# Side-chain swaps in a nanobody against a bacterial toxin

The target, a bacterial toxin: MKVFAWSAEKNEKLQRERSISFELVVSQIAAGKILDILEHPDQTRYAGQRLLVVEIDDYAFLVPFIETEQEIFLKTIIPSRKATKKYLKGGK

The starting nanobody, numbered sequentially along its chain, as is the target: QVQLQESGGGLVQPGGSLRLSCAASGRIDSDDPLGWFRQAPGKGREFVASIIEMYRDTDYTDSVKGRFTISRDNAKNTMYLQMNNLKPEDTATYYCARDVFPFGGNRLDQYDHWGQGTQVTVSS

Predicted starting complex, target first:
């Protein structure tokens, strides 16, 4: 079973600026709150990245990640109005 | 600290075009959601368009789809709103902002770093 990993610096920035953390994302994944898994639409700049679409508190978040043999490395956590509308009916 | 400043508004005839700019005085990452909002006299502030550069994700309110295009120039730290085929209903003060409050849906208190706004007037 692979482990989740992330940048501690990025996690601090996300907590400070977006009130969200990678630990919260992992808890939502463990709770079965993955809405979809997508390829990153910009493979030129972000080759090999895929996106988890994760529900947190009735909102959808995009979580880009790279998977290796040893780990799932989470890159960032992005709130998405478009994904909320598409996957969750209450996200205006 | 990030500050946003809108420019490019003006008076234009119906069918005309304007390009609004939103310059940032600080780092805005490619994964920061940015948006344009507008407020007509006597109305609340309404969503116009949003962009998440890293994901190449854009969204528009229905009334502007096909007429407005949001874009971002990371090298200039500037977001743009190209407005074509303008209508009197587009008359409003336009604001740019960063979406930093992911909980609570898409309410206005979910955005920060609002600028002072730029006036767009489409004469009818």
């Amino acid at each position: 079973m692979k482990v989740f990993a992330w940048s501690a610096e990025k996690n601090e920035k996300l907590q400070r600026e977006r009130s969200i953390s990678f630990e919260l994302v992992v808890s939502q994944i463990a709770a079965g709150k993955i809405l979809d898994i997508l390829e990153h639409p910009d493979q030129t700049r972000y080759a090999g990245q895929r996106l988890l679409v994760v529900e947190i508190d009735d909102y959808a978040f995009l979580v880009p990640f790279i998977e290796t043999e040893q780990e799932i490395f989470l890159k960032t956590i992005i709130p998405s109005r478009k994904a909320t509308k598409k996957y969750l009916k209450g996200g205006k | 600290q990030v500050q946003l400043q809108e420019s490019g508004g003006g008076l234009v005839q119906p069918g005309g075009s304007l390009r609004l700019s939103c310059a940032a005085s600080g780092r805005i990452d490619s994964d920061d959601p940015l948006g344009w909002f507008r407020q007509a006299p006597g109305k609340g502030r309404e969503f116009v368009a949003s962009i998440i550069e890293m994901y190449r994700d854009t969204d528009y309110t229905d009334s502007v789809k096909g007429r407005f295009t949001i874009s971002r120039d990371n090298a200039k730290n500037t977001m743009y709103l190209q407005m074509n085929n303008l209508k009197p209903e587009d008359t409003a003060t336009y604001y740019c902002a960063r979406d930093v409050f992911p909980f609570g849906g898409n309410r206005l208190d979910q955005y920060d770093h609002w600028g002072q706004g730029t006036q767009v007037t489409v004469s009818s």

All structures and binding changes here were predicted by computer, and none was measured.

## Step 1: D31W + I52H + F103V

Together, D31W + I52H + F103V were predicted to impair binding. The nanobody's D31, in CDR1, had formed salt bridges with target K10 and R18. I52, in CDR2, had rested against target I78 and S80, and F103, in CDR3, against target I20, I56 and D57. The variant could not be placed reliably, and no single swap could be blamed. The starting design remained the parent sequence, the best so far and the base for the next step.

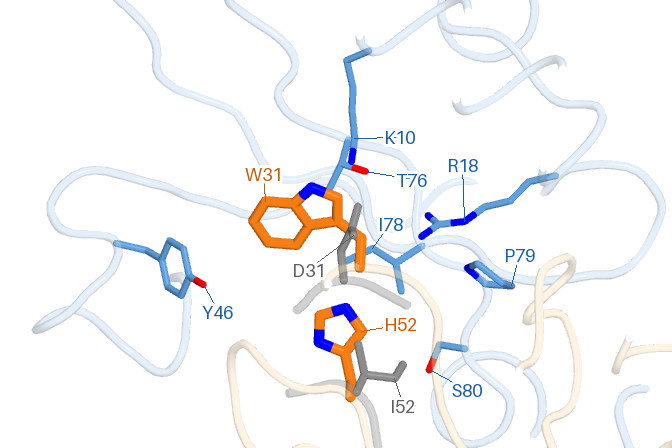
D31W + I52H overlaid on the parent's pose near target K10, R18, I78 and S80, with old side chains gray, new ones orange and target residues blue. The close-ups each come from a single predicted structure, whose polar contacts are dashed; the discussion ignores those that don't recur across predictions.

## Step 2: F101W

With F101W, computed binding went up. The phenylalanine in CDR3 had made no lasting contact, whereas tryptophan lay against target Y59, F61 and P79. Its larger ring probably reached an aromatic, nonpolar patch that the smaller one had missed. Nanobody D31 lost its packing against target T76, and Y55 against target P41, but the swap was carried forward.

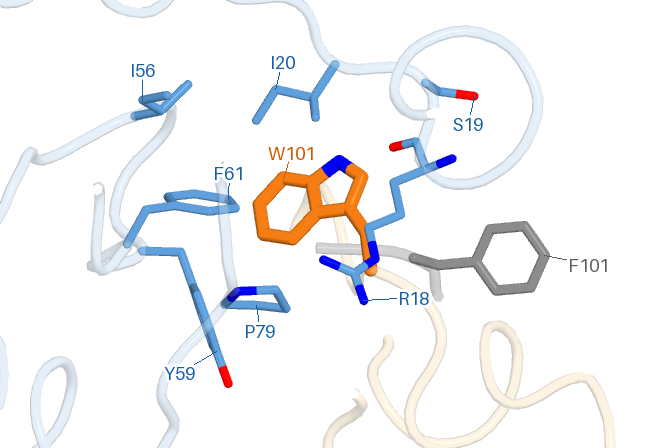
F101W with target I20, I56, Y59, F61 and P79.

## Step 3: D31I

D31I was predicted to impair binding severely. In this parent, the CDR1 aspartate only leaned on target I78, so a nonpolar replacement might have seemed suitable. Yet the variant had no trustworthy pose. The lost contact explained little, though removing an acid near the target's basic K10 and R18 may have mattered.

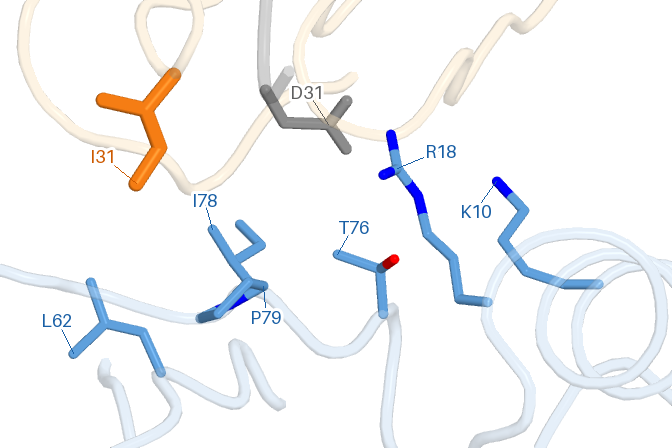
D31I near target K10, R18, T76 and I78.

## Step 4: P102K

After P102K, computed binding went up sharply. The CDR3 proline had had no stable partner, and lysine only grazed target E17 and R18. The new bonds appeared elsewhere: the backbone of nanobody D99 hydrogen-bonded to target R18, and nanobody R107 to target Y59. Proline restricts the backbone, so replacing it may have let the loop settle better. This variant became the parent sequence.

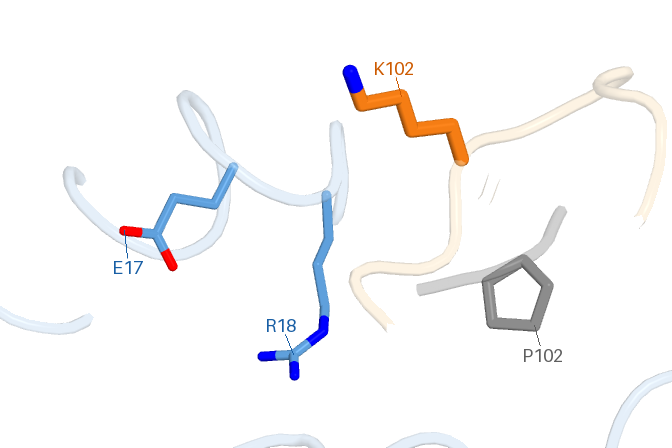
P102K beside target E17 and R18, with the previous nanobody overlaid on the new pose.

## Step 5: V100L + F103I

The CDR3 pair V100L + F103I sent computed binding far down. V100 had made a backbone hydrogen bond to target R18, while F103 had covered target S19, L24, I56 and D57. Both replacements were still hydrophobic but differed in shape, and no dependable pose emerged. This step could not separate their effects, and both were dropped.

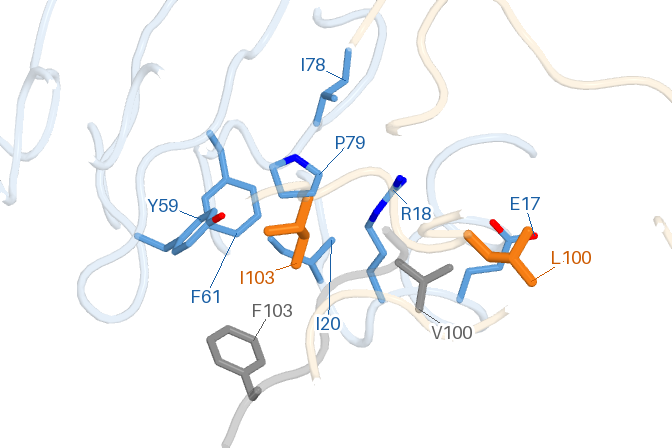
V100L + F103I overlaid on the parent's pose near target R18, I20, Y59 and F61.

## Step 6: D99E

D99E was predicted to impair binding. The longer acid in CDR3 hydrogen-bonded to target Y59 and touched P79, but gave up the backbone bond to target R18. Nanobody D31 gained salt bridges to target K10 and R18, while nanobody R56 lost its hold on target P41, and D59 its packing against target K85. These losses apparently outweighed the gains, and the parent sequence stood.

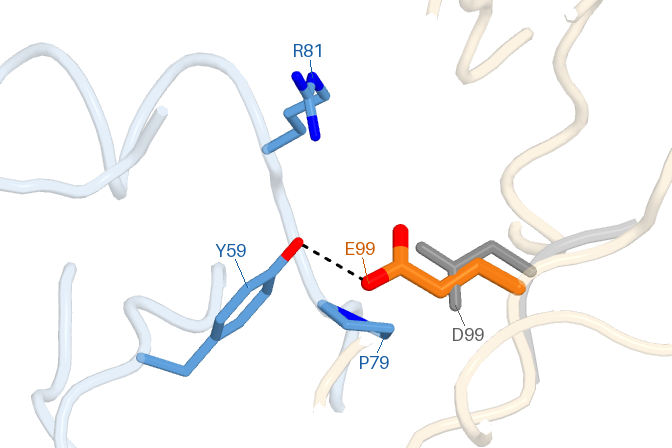
D99E with target Y59, P79 and R81.

## Step 7: V100L

On its own, V100L made computed binding go down steeply, again leaving the pose uncertain. This swap was therefore enough to account for step 5, and the effect of F103I remained unknown. Leucine could in principle make the same backbone bond to target R18, so the compact, branched valine probably mattered for the shape or fit of CDR3.

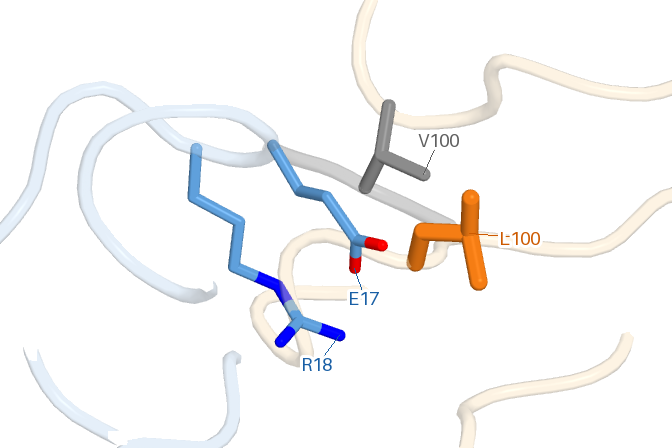
V100L overlaid on the parent's pose beside target E17 and R18.

## Step 8: K102R

Computed binding went down with K102R, although the charge was conserved. Lysine had brushed target E17 and R18, and arginine brushed only R18. Nanobody D31 gained a salt bridge to target K10, but D99 lost its backbone bond to target R18. The bulkier side chain may have nudged CDR3 out of place, so lysine stayed in the parent sequence.

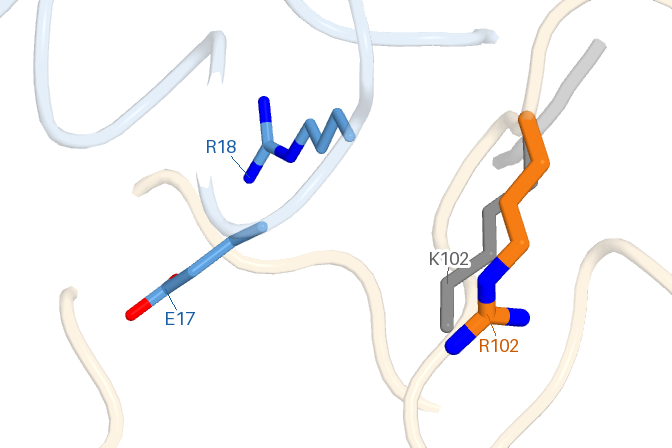
K102R beside target E17 and R18.

## Step 9: Y55M + D57L + K102R

The combination Y55M + D57L + K102R was predicted to improve binding and became the parent sequence. In CDR2, Y55 had contacted target H40, L51, P64 and I78. Methionine kept these and added P41 and L62, perhaps because a flexible chain followed this largely nonpolar surface better. The nanobody's L57 still lay along target K82 but could not keep the aspartate's hydrogen bond to target S80. R102 had no lasting partner.

Elsewhere, nanobody D31 gained salt bridges to target K10 and R18 and a backbone bond to R18. Nanobody R56 let go of target P41, and D59 stopped packing against target K85. Since K102R alone had lowered computed binding, the gain probably involved the CDR2 swaps, but neither was tested separately.

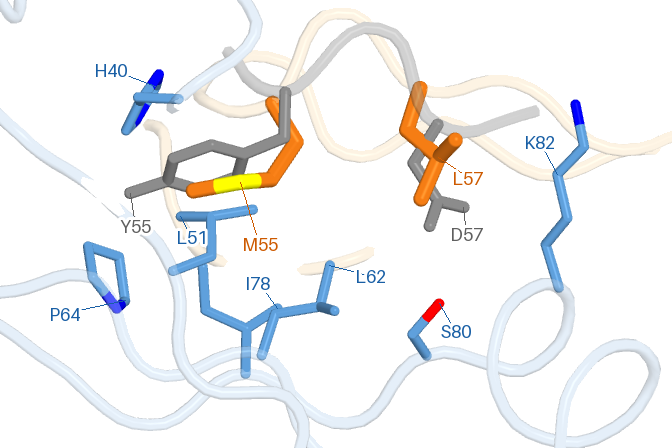
Y55M + D57L with target H40, L51, L62, P64, I78, S80 and K82.

## Step 10: R56H

R56H left computed binding about level. The CDR2 arginine had formed a salt bridge with target D42 while sitting close to the similarly charged target R45. Histidine hydrogen-bonded to D42 instead, so the lost attraction and the relieved repulsion may have cancelled. Nanobody S30 gained a hydrogen bond to target Y46, and E53 lost its backbone bond to target R45. The swap was not kept.

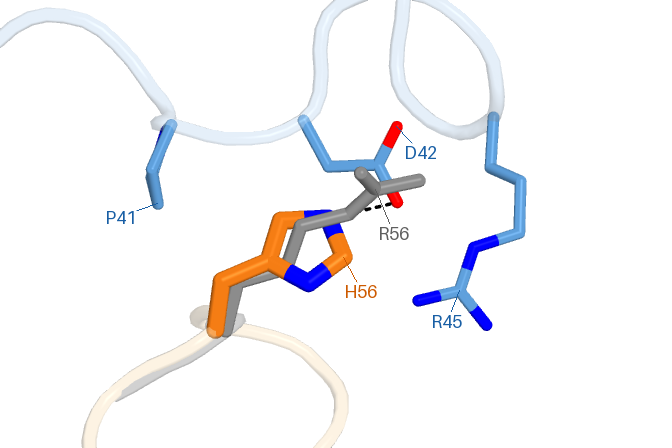
R56H with target P41, D42 and R45.

## Step 11: D31Q + I52L + R56Q

With D31Q + I52L + R56Q, computed binding went down heavily, and no convincing complex formed. The glutamines removed the charges that had paired nanobody D31 with target K10 and R18, and R56 with target D42. Leucine reshaped the side chain that had met target I78 and S80. Given step 3, D31Q was a reasonable suspect, but it was not isolated.

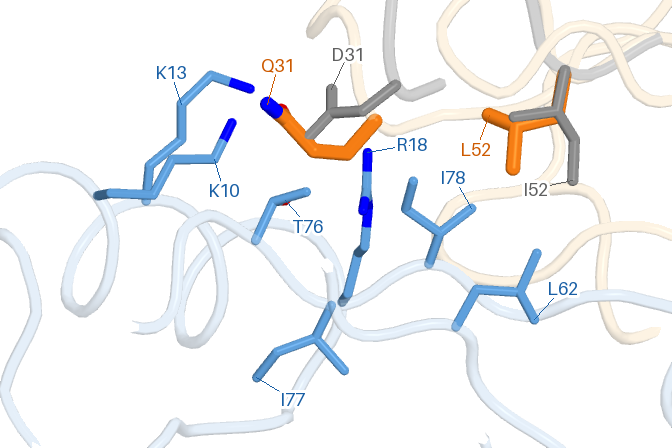
D31Q + I52L overlaid on the parent's pose near target K10, R18, T76 and I78.

## Step 12: P33A + R98Y + G104Q

P33A + R98Y + G104Q were predicted to impair binding greatly. P33 in CDR1 had nestled against target I78 and P79. In CDR3, R98 had formed a salt bridge with target E17, and G104 a backbone hydrogen bond with target D57. The variant lost a ring, a charge and a flexible glycine at once, and any of these could have explained its unreliable pose.

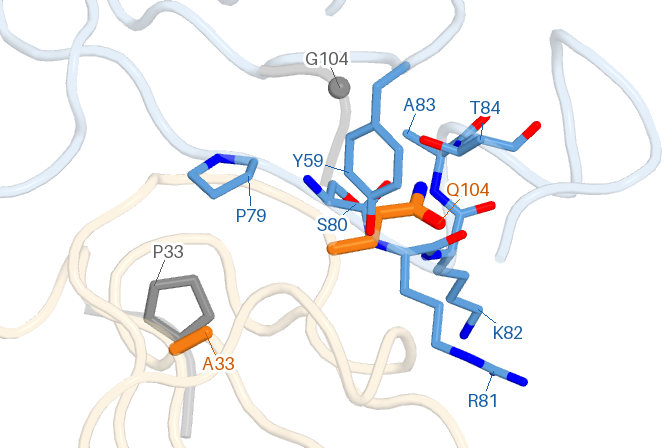
P33A + G104Q overlaid on the parent's pose near target Y59, P79, S80 and R81.

## Step 13: G104Y

Swapping in G104Y brought computed binding far down. The glycine's backbone bond to target D57 disappeared, and tyrosine found no regular partner. Packing was also lost between nanobody W101 and target Y59, I52 and target S80, and D59 and target K82. Glycine allows backbone angles that other residues resist, so CDR3 may have needed it here, a reading that also fitted step 12.

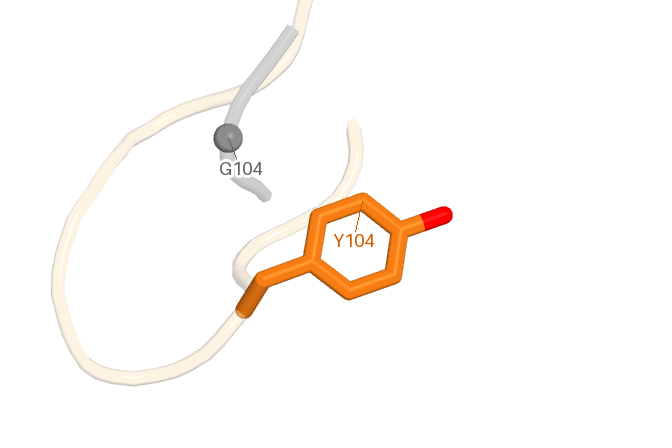
G104Y, with the previous nanobody overlaid on the new pose and no target residue close enough to draw.

## Step 14: F103Y

With F103Y, computed binding hardly moved. Tyrosine stayed against target I56 and D57 but lost L24, while nanobody R107 gained a hydrogen bond to the backbone of target D57. This CDR3 site seemed to accept either aromatic ring, and the parent sequence kept phenylalanine.

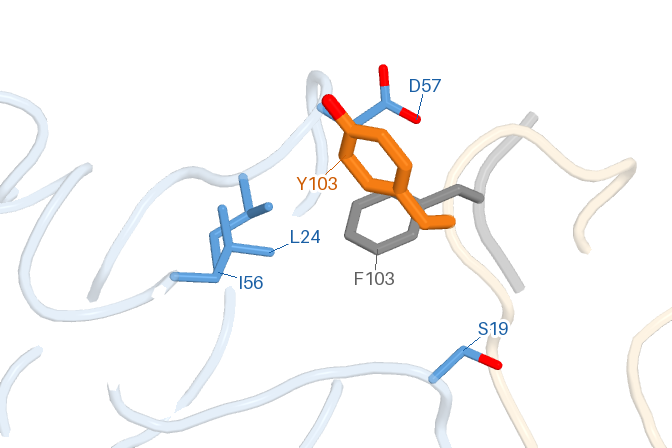
F103Y with target S19, L24, I56 and D57.

## Step 15: W101L

W101L was predicted to impair binding. Leucine still touched target P79 and made a backbone hydrogen bond to Y59, but the ring's packing against Y59 and F61 was gone. Nanobody F103 also lost target L24, G104 its bond to target D57, and I52 its contact with target S80. As in step 2, this patch seemed to favor a large ring, and tryptophan stayed.

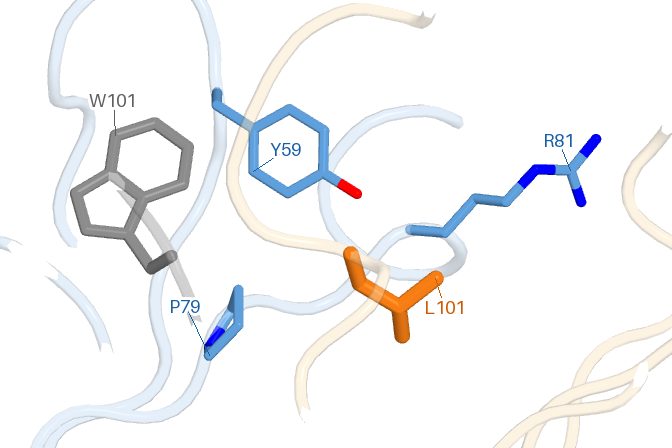
W101L near target Y59, P79 and R81, with the previous nanobody overlaid on the new pose.

## Step 16: D31F

Under D31F, computed binding went down sharply, with no credible placement on the toxin. Besides pairing with target K10 and R18, the CDR1 aspartate had hydrogen-bonded to target T76 and touched I78. A bulky, uncharged ring could replace neither the salt bridges nor a side-chain hydrogen bond, which probably explained the drop.

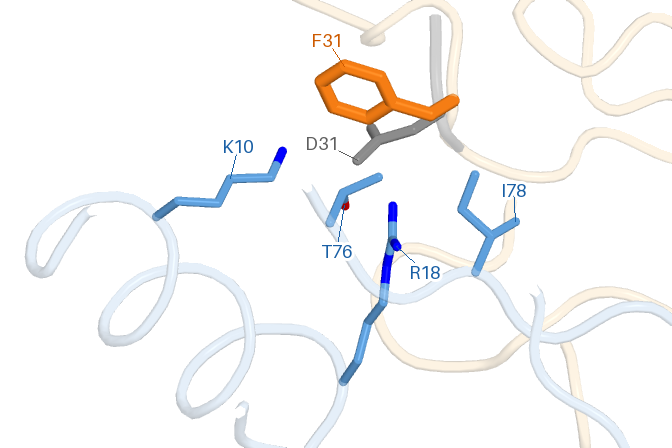
D31F overlaid on the parent's pose near target K10, R18, T76 and I78.

## Step 17: I28L + D99E

The pair I28L + D99E made computed binding go up and was carried forward. Position 28, in CDR1, had no persistent target contact with either side chain. In CDR3, D99 had only skimmed target Y59 and P79, whereas glutamate hydrogen-bonded to Y59 and rested on P79. Nanobody W101 meanwhile lost its contact with that proline.

D99E had lowered computed binding in step 6, but the contacts it cost then were already absent from this parent. Its longer reach may therefore have come more cheaply, although an indirect contribution from I28L could not be excluded.

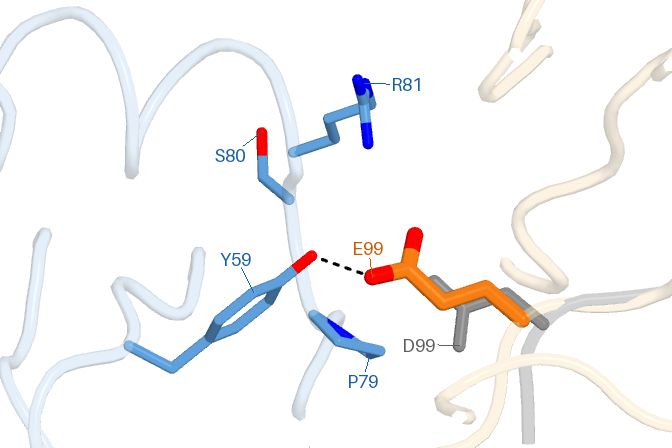
D99E with target Y59, P79, S80 and R81.

## Step 18: D31N

D31N was predicted to impair binding severely. Asparagine is close to aspartate in size but neutral, and it kept only the contact with target I78. The salt bridges to target K10 and R18 vanished, along with the hydrogen bonds to R18 and T76. Nanobody R107 gained a contact with target Y59, and D32 was no longer near the similarly charged target E17, but neither compensated. This was the clearest sign that position 31 needed its charge, and the parent sequence was retained.

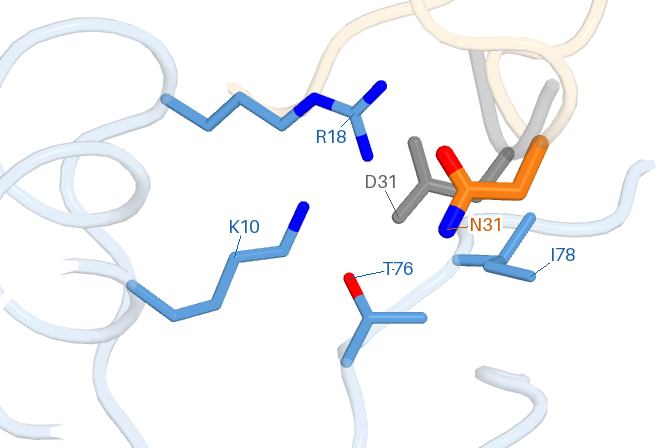
D31N with target K10, R18, T76 and I78.

## The final design

The best design came from step 17 and differed from the start by I28L + Y55M + D57L + D99E + F101W + P102R. Its computed binding was far higher than the starting design's, and its interface was predicted with confidence.

Final sequence: QVQLQESGGGLVQPGGSLRLSCAASGRLDSDDPLGWFRQAPGKGREFVASIIEMMRLTDYTDSVKGRFTISRDNAKNTMYLQMNNLKPEDTATYYCAREVWRFGGNRLDQYDHWGQGTQVTVSS

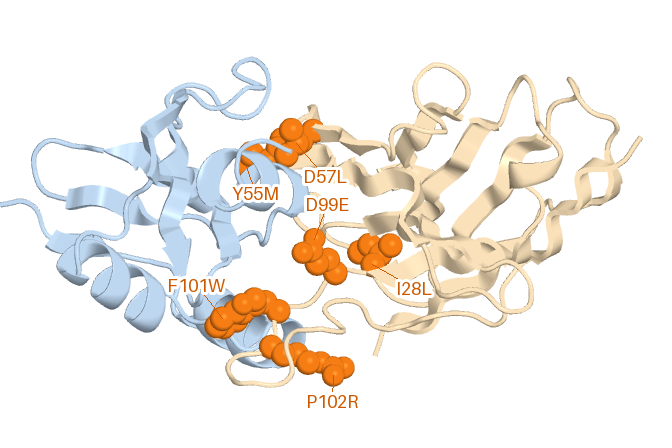
The final complex, with the target pale blue, the nanobody pale orange and the side chains that differ from the start as orange spheres.

## What this target wants from a binder

The predictions favored an aspartate at nanobody position 31, facing the target's helical K10 and R18. Every variant that replaced it lost computed binding. Further salt bridges, not tested singly, joined nanobody D29, D32, E53, D59 and R98 to target K13, R18, R45, K85 and E17, respectively.

In CDR3, the predictions favored a large aromatic at 101, where tryptophan finally lay against target I20, L24, I56, Y59 and F61. They also favored valine at 100 and glycine at 104, with either phenylalanine or tyrosine at 103. At 102, lysine did better than proline or arginine in single swaps, although arginine was carried along in a combination. Glutamate at 99 reached target Y59, but was favored only in a later parent and together with I28L.

In CDR2, methionine at 55 covered the nonpolar surface around target L51, L62, P64 and I78, and leucine at 57 lay along target K82, though the two were only favored as part of a group. Position 56 accepted arginine or histidine opposite target D42.

The changes to avoid, by these predictions, were neutralizing D31, enlarging V100 or G104, and shrinking W101.